User: The target is a DUF2922 domain-containing protein from Lactobacillaceae: MKQLDMEFKNEIGKTKHMRLNYASQTLDETTIKTAMQTIADLKMFELEAVNPYATPIKAQYIERTVTPIFGGETESEPKAKIAE

The starting binder is a nanobody, numbered sequentially along its chain: QVQLVESGGALVQPGGSLRLSCAASGFTYDNYMIRWYRQAPGKEREWVAGILSLIDLTSYEDSVKGRFTISRDDARNTVYLQMNSLKPEDTAVYYCAKFEVYSPKRYNLYWGQGTQVTVSS

Where do they meet?

Reply: The nanobody covers a target helix around Thr38 and Leu42, the following loop with Met44 and Phe45, and nearby strands. All structures and effects discussed here are a model's predictions, unverified by experiment.

User: Nanobody Arg35 hydrogen-bonds to the target's backbone and pairs with its Glu46, Leu54 touches the helix, and Lys105 pairs with target Asp41. If we swap arginine 35 to valine, leucine 54 to tyrosine and lysine 105 to glycine, do we lose affinity?

Reply: Yes, predicted affinity falls, and no reliable pose emerges. Losing arginine's polar bonds may contribute.

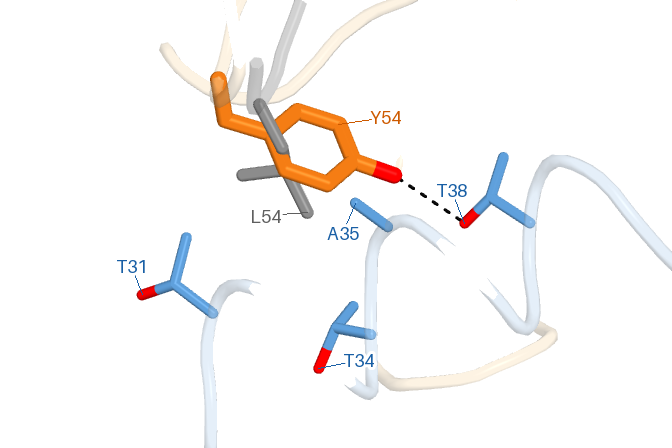
Leucine 54 to tyrosine near target Thr34 and Ala35, with the old side chain gray, the new orange and the target blue. In every panel, a dashed line is a polar contact in that particular model; some don't hold up in repeat predictions, and the text doesn't count them.

User: Gly50 grazes target Met44, and Ile55 rests against target Met6, Leu27 and Ala35. With glycine 50 to histidine and isoleucine 55 to asparagine, does the nanobody bind less or more avidly?

Reply: Far less avidly, the model predicts, without settling on a pose. Histidine may crowd the interface, and polar asparagine probably suits that greasy patch poorly.

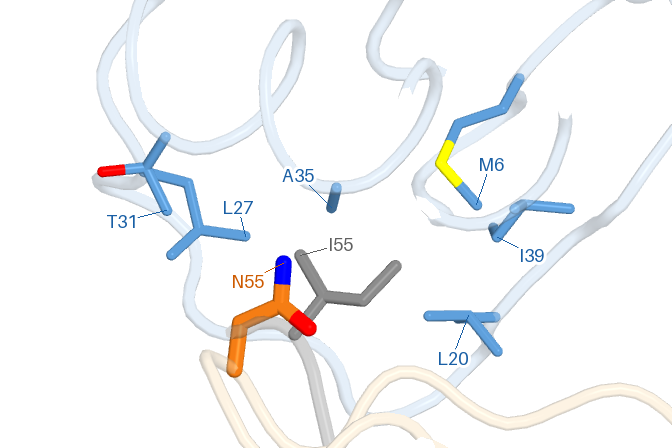
Isoleucine 55 to asparagine beside target Met6, Leu27 and Ala35.

User: Thr58 has no stable contact, Phe99 touches target Leu42, and Lys105 has its salt bridge. Does binding get worse or better with threonine 58 to proline, phenylalanine 99 to tyrosine and lysine 105 to glycine?

Reply: Better, by prediction, so this becomes the working design. Tyr99 still touches target Leu42, while Pro58 and Gly105 only brush the target. Arg35 and Trp47 lose contacts, so the gain has no clear explanation, though proline might steady the backbone.

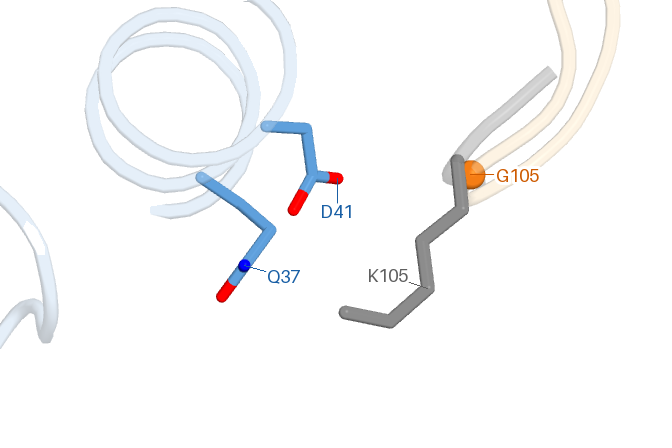
Lysine 105 to glycine near target Gln37 and Asp41.

User: Arg35 now bonds to the backbone of target Met44, which Gly50 grazes, and Leu57 touches target Met18, Leu20, Ile39 and Phe45. Assume arginine 35 to lysine, glycine 50 to methionine and leucine 57 to tryptophan. Is binding predicted to drop?

Reply: Yes, it is predicted to drop. Lys35 keeps the bond and pairs with target Glu46, and Met50 adds packing. But Trp57 loses target Ile39 and Phe45, and Leu52 loses target Met44, suggesting that bulk disturbs the fit.

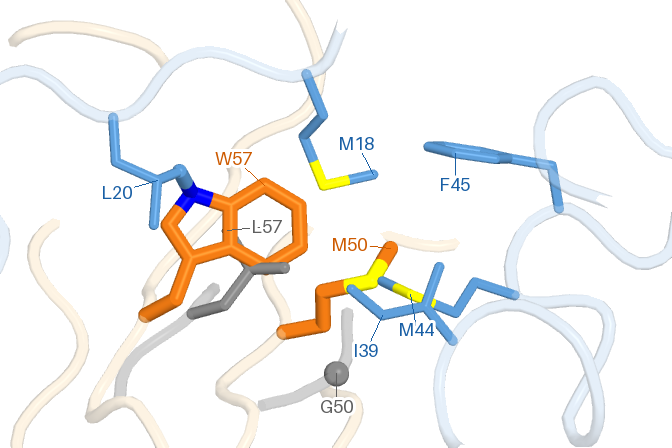
Leucine 57 to tryptophan and glycine 50 to methionine near target Met18, Met44 and Phe45.

User: Tyr32 has no steady partner, and Val101 skims target Thr38 and Leu42. Would tyrosine 32 to aspartate with valine 101 to arginine help or hurt?

Reply: Hurt, in the model. Asp32 finds no partner and Arg101 only skims the helix. Tyr107 gains contacts, but Asn31 and Arg35 lose hydrogen bonds to the target, which may cost more.

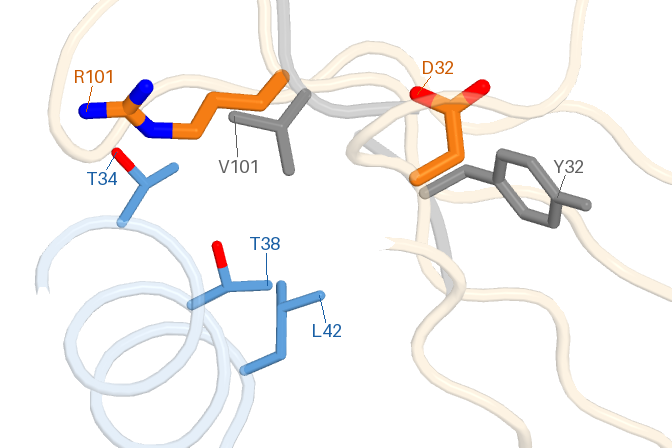
Valine 101 to arginine and tyrosine 32 to aspartate, with target Thr34, Thr38 and Leu42.

User: Given Arg35's backbone bond and Val101's light contact, is arginine 35 to tyrosine with valine 101 to leucine bad news for binding?

Reply: Yes, the prediction is very bad news, with no dependable pose. A rigid ring probably cannot reproduce arginine's reach to the backbone.

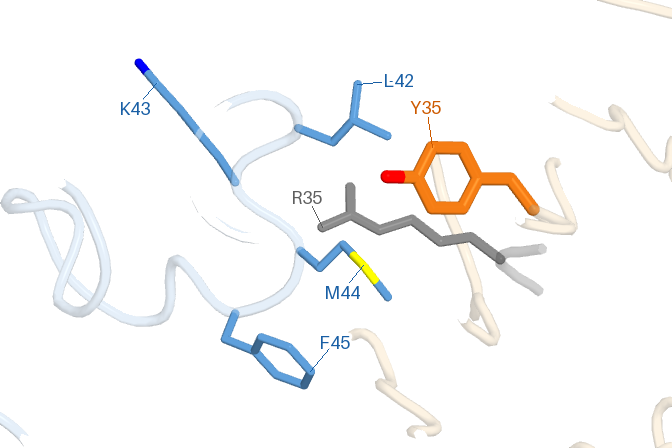
Arginine 35 to tyrosine beside target Leu42 through Phe45.

User: Leu52 nestles among target Ala35, Thr38, Ile39 and Met44, while Gly105 brushes target Asp41. If we swap leucine 52 to valine and glycine 105 to leucine, do we lose affinity?

Reply: Yes, computed affinity falls sharply, and the pose is uncertain. Valine may underfill the pocket, and leucine may restrict the loop at 105.

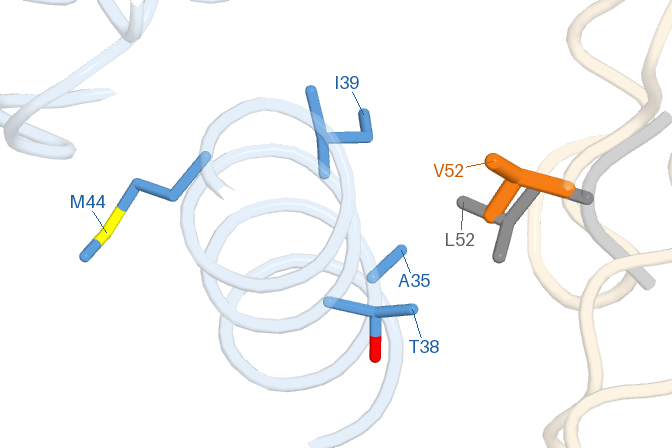
Leucine 52 to valine among target Ala35, Thr38, Ile39 and Met44.

User: Ile55 and Leu57 cover the target's hydrophobic strand residues. Does the variant with isoleucine 55 to phenylalanine and leucine 57 to valine bind less or more avidly than the working design?

Reply: Far less avidly, by prediction, with no convincing placement. Both remain hydrophobic, so shape probably matters too.

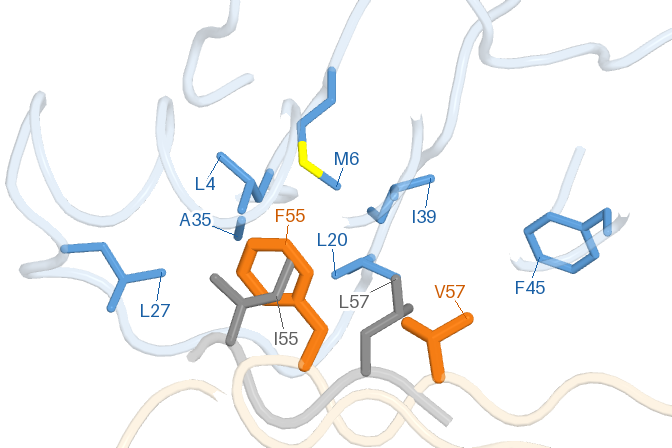
Isoleucine 55 to phenylalanine and leucine 57 to valine near target Met6, Leu20 and Ile39.

User: With Leu57 on that patch and Gly105 by target Asp41, is binding worse or better after leucine 57 to lysine and glycine 105 to phenylalanine?

Reply: Much worse, the model expects, and it cannot place the nanobody reliably. Burying lysine's charge is one plausible cost.

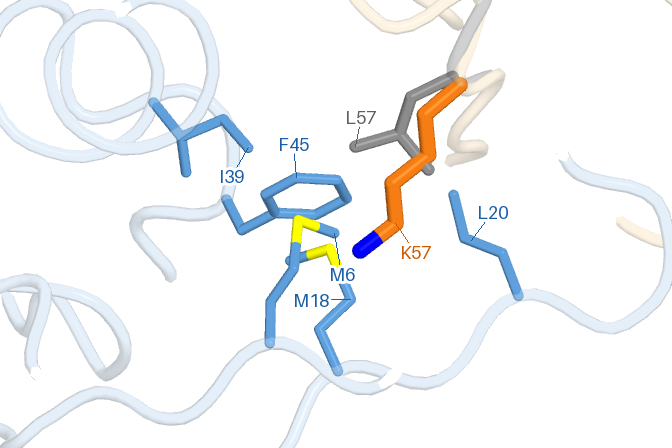
Leucine 57 to lysine, laid onto the earlier design's pose, near target Met18, Leu20 and Phe45.

User: Assume arginine 35 to phenylalanine and leucine 52 to serine, replacing the backbone-bonding and pocket-filling residues. Is binding predicted to drop?

Reply: Yes, it is predicted to drop steeply, leaving no clear pose. Phenylalanine's ring cannot donate that hydrogen bond, and small, polar serine probably leaves a cavity.

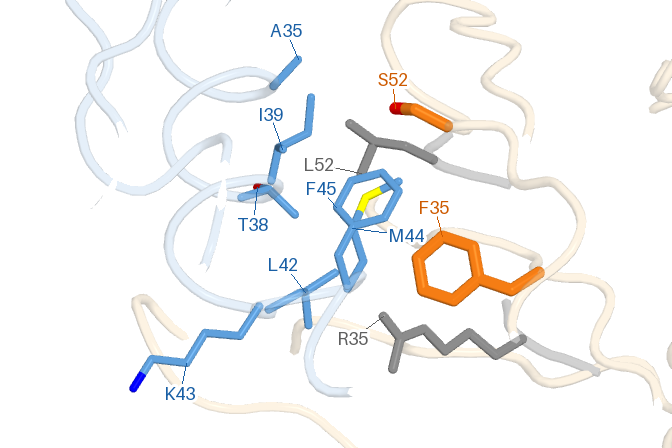
Leucine 52 to serine and arginine 35 to phenylalanine near target Ile39, Leu42 and Met44.

User: Met33 lies against target Leu42 and Met44, and Tyr107 against the same Leu42. Would methionine 33 to leucine with tyrosine 107 to histidine help or hurt?

Reply: Help, by prediction, and both enter the working design. They keep those partners, and Leu57 gains target Met44. Less flexible leucine may pack more economically, but this variant doesn't separate the swaps.

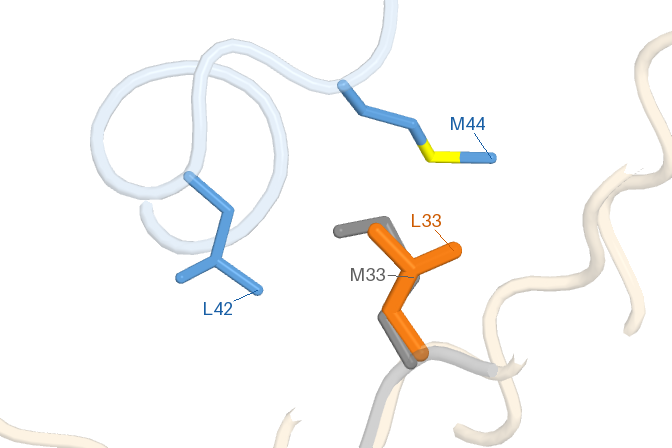
Methionine 33 to leucine beside target Leu42 and Met44.

User: Leu52 occupies its pocket, and Ser59 touches target Phe45. Is leucine 52 to methionine with serine 59 to methionine bad news?

Reply: Yes, very bad news for predicted binding, with no trustworthy pose. The pocket may prefer leucine's branched shape, or position 59 may lack room.

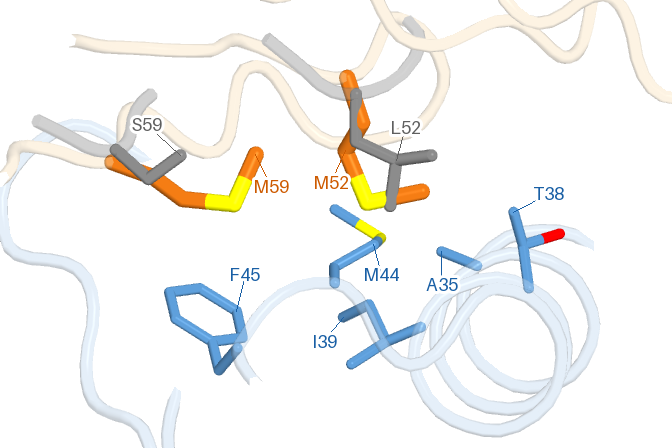
Leucine 52 to methionine and serine 59 to methionine near target Ile39, Met44 and Phe45.

User: Val101 still skims the helix, and His107 touches target Leu42. If we swap valine 101 to isoleucine and histidine 107 to tyrosine, do we lose affinity?

Reply: No, we are predicted to gain it, making this the working design. Ile101 presses on target Thr38, while Tyr107 covers target Thr38, Asp41 and Leu42, hydrogen-bonding to the aspartate. Arg35 shifts its bond to target Leu42 and packs there. Fuller coverage of the helix probably outweighs Asn31's lost hydrogen bond and Leu57's lost contact with target Ile39.

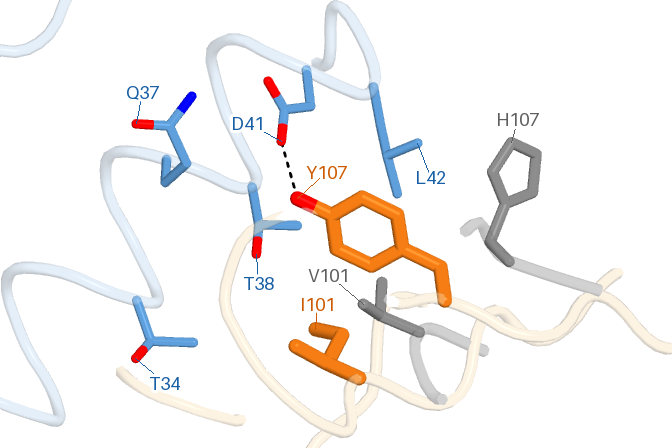
Histidine 107 to tyrosine and valine 101 to isoleucine near target Thr38, Asp41 and Leu42.

User: Leu33 and Tyr99 meet target Leu42, and Pro58 grazes the target loop. Is binding less or more avid with leucine 33 to methionine, proline 58 to threonine and tyrosine 99 to phenylalanine?

Reply: Far less avid, as computed. Met33 and Phe99 keep the same partners, while Thr58 has none. Arg35 bonds to target Lys43 but stops packing against target Leu42, and Pro104 leaves target Thr34 and Gln37, suggesting a looser hold on the helix.

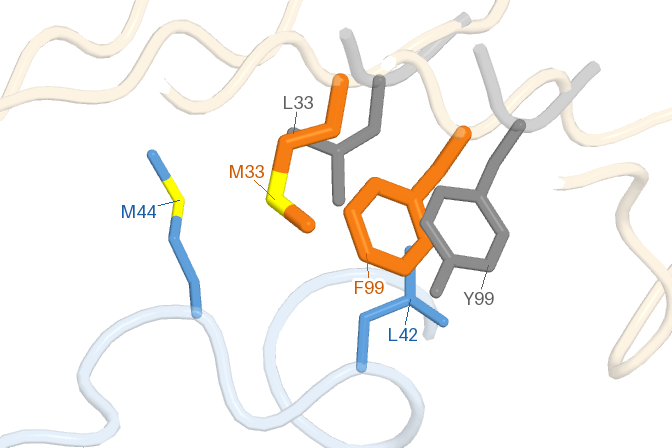
Leucine 33 to methionine and tyrosine 99 to phenylalanine beside target Leu42 and Met44.

User: Tyr29 makes no lasting contact, and Pro58 very little. Does binding get worse or better with tyrosine 29 to serine and proline 58 to threonine?

Reply: Worse, the model suggests. Neither new residue holds the target, and Arg35 again loses its packing, so the effect is probably indirect.

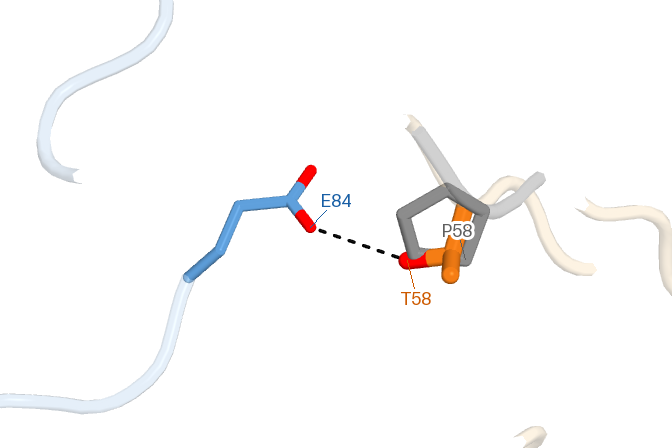
Proline 58 to threonine, with target Glu84.

User: Leu54 touches target Thr31, Thr34 and Ala35, Ser59 target Met44 and Phe45, and Tyr99 target Leu42. Assume leucine 54 to phenylalanine, serine 59 to valine and tyrosine 99 to leucine. Is binding predicted to drop?

Reply: Yes, a large drop is predicted, with the pose unresolved. Crowding at 54 or 59, or losing the ring at 99, could be responsible.

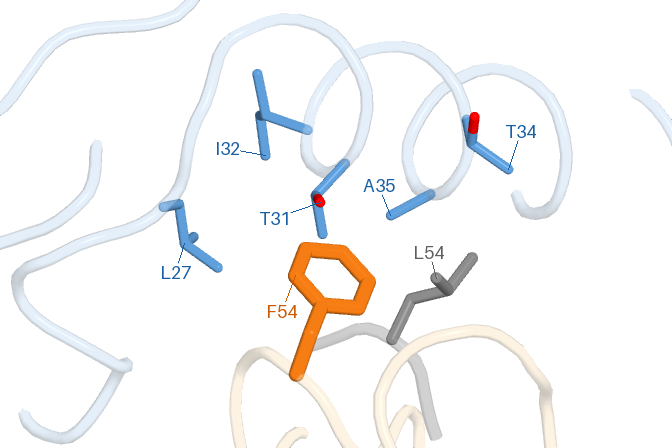
Leucine 54 to phenylalanine near target Thr31, Thr34 and Ala35.

User: Neither Ile34 nor Ser103 steadily contacts the target. Would isoleucine 34 to threonine with serine 103 to glycine help or hurt?

Reply: Hurt, by prediction. The new threonine makes no contact, Gly103 brushes target Thr34, and Pro104 loses its hold on the helix. Glycine may loosen the loop, or threonine the nanobody's core.

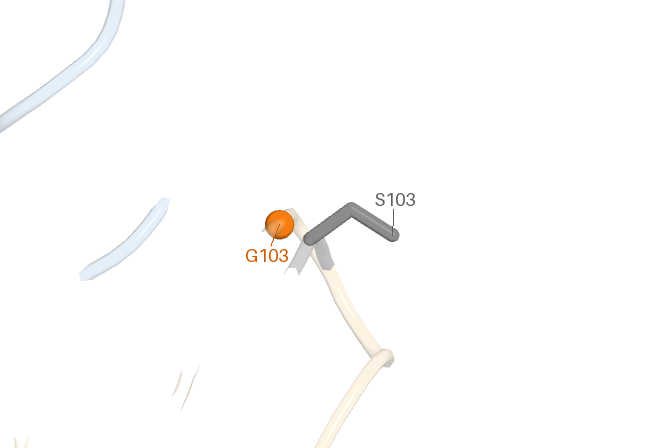
Serine 103 to glycine, with no target residue close enough to draw.

User: Pro58 grazes the target loop, and Tyr99 meets target Leu42. Is proline 58 to threonine with tyrosine 99 to phenylalanine bad news?

Reply: Yes, it's bad news for modelled binding. Their contacts hardly change, though Arg35 again loses its packing. The drop was larger when Met33 accompanied these swaps, which argues for Leu33.

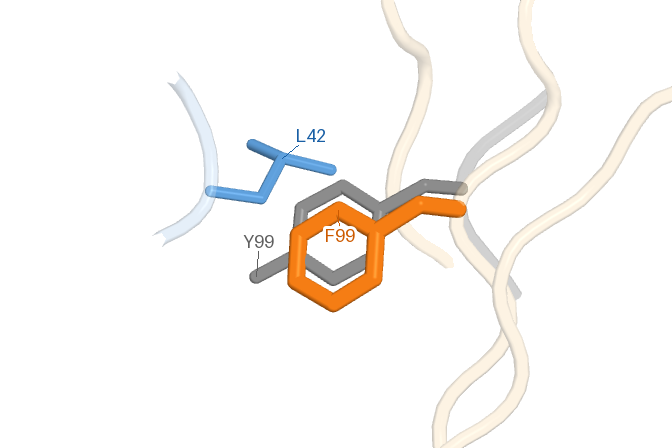
Tyrosine 99 to phenylalanine beside target Leu42.

User: Leu33 and Leu52 both touch target Met44, and Tyr107 bonds to target Asp41. If we swap leucine 33 to phenylalanine, leucine 52 to tryptophan and tyrosine 107 to phenylalanine, do we lose affinity?

Reply: Yes, predicted affinity falls heavily, and no credible pose remains. The bigger rings probably overfill the interface, and Phe107 lacks the bonding hydroxyl.

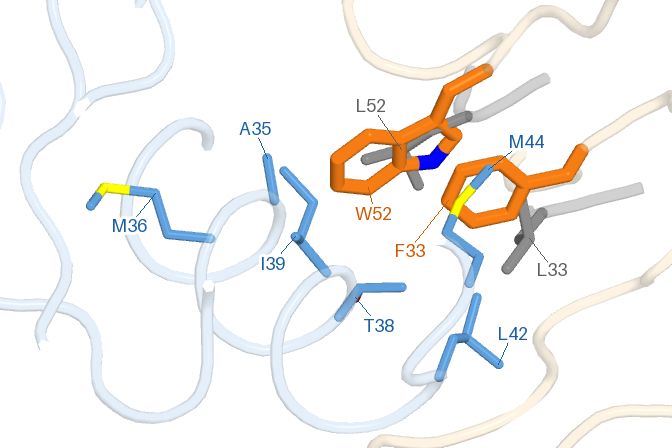
Leucine 52 to tryptophan and leucine 33 to phenylalanine near target Ile39, Leu42 and Met44.

User: Which design comes out best overall?

Reply: The working design, which differs from the start by Leu33, Pro58, Tyr99, Ile101 and Gly105: QVQLVESGGALVQPGGSLRLSCAASGFTYDNYLIRWYRQAPGKEREWVAGILSLIDLPSYEDSVKGRFTISRDDARNTVYLQMNSLKPEDTAVYYCAKYEIYSPGRYNLYWGQGTQVTVSS

It is predicted to bind far better than the start, with moderate confidence in its interface.

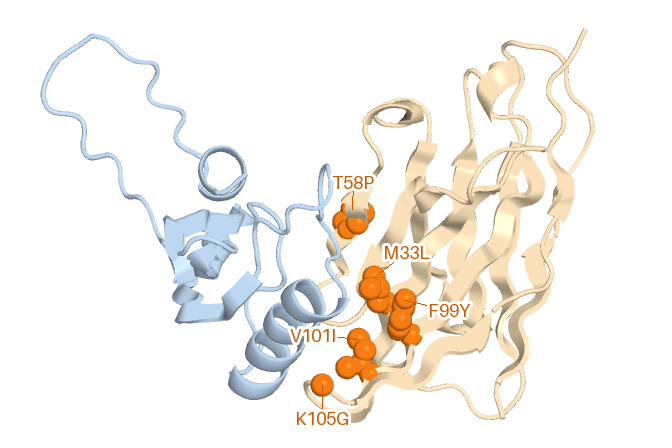
The final complex, with the target pale blue, the binder pale orange and the changed side chains as orange spheres.

User: What does this target want from a binder?

Reply: The predictions favor medium-sized aliphatic side chains at 33, 52, 54, 55 and 57, against the target's hydrophobic face. They favor Arg35 bonding to the target backbone, with Tyr99, Ile101, Pro104 and Tyr107 lining the helix and Tyr107 bonding to target Asp41. Pro58 and small residues at 59 and 105 fit this arrangement, and the starting salt bridges appear dispensable.

They disfavor replacing Arg35, or putting bulky rings, shorter side chains or polar groups into the aliphatic cluster. Because the swaps come in groups, preferences at individual positions remain inferences.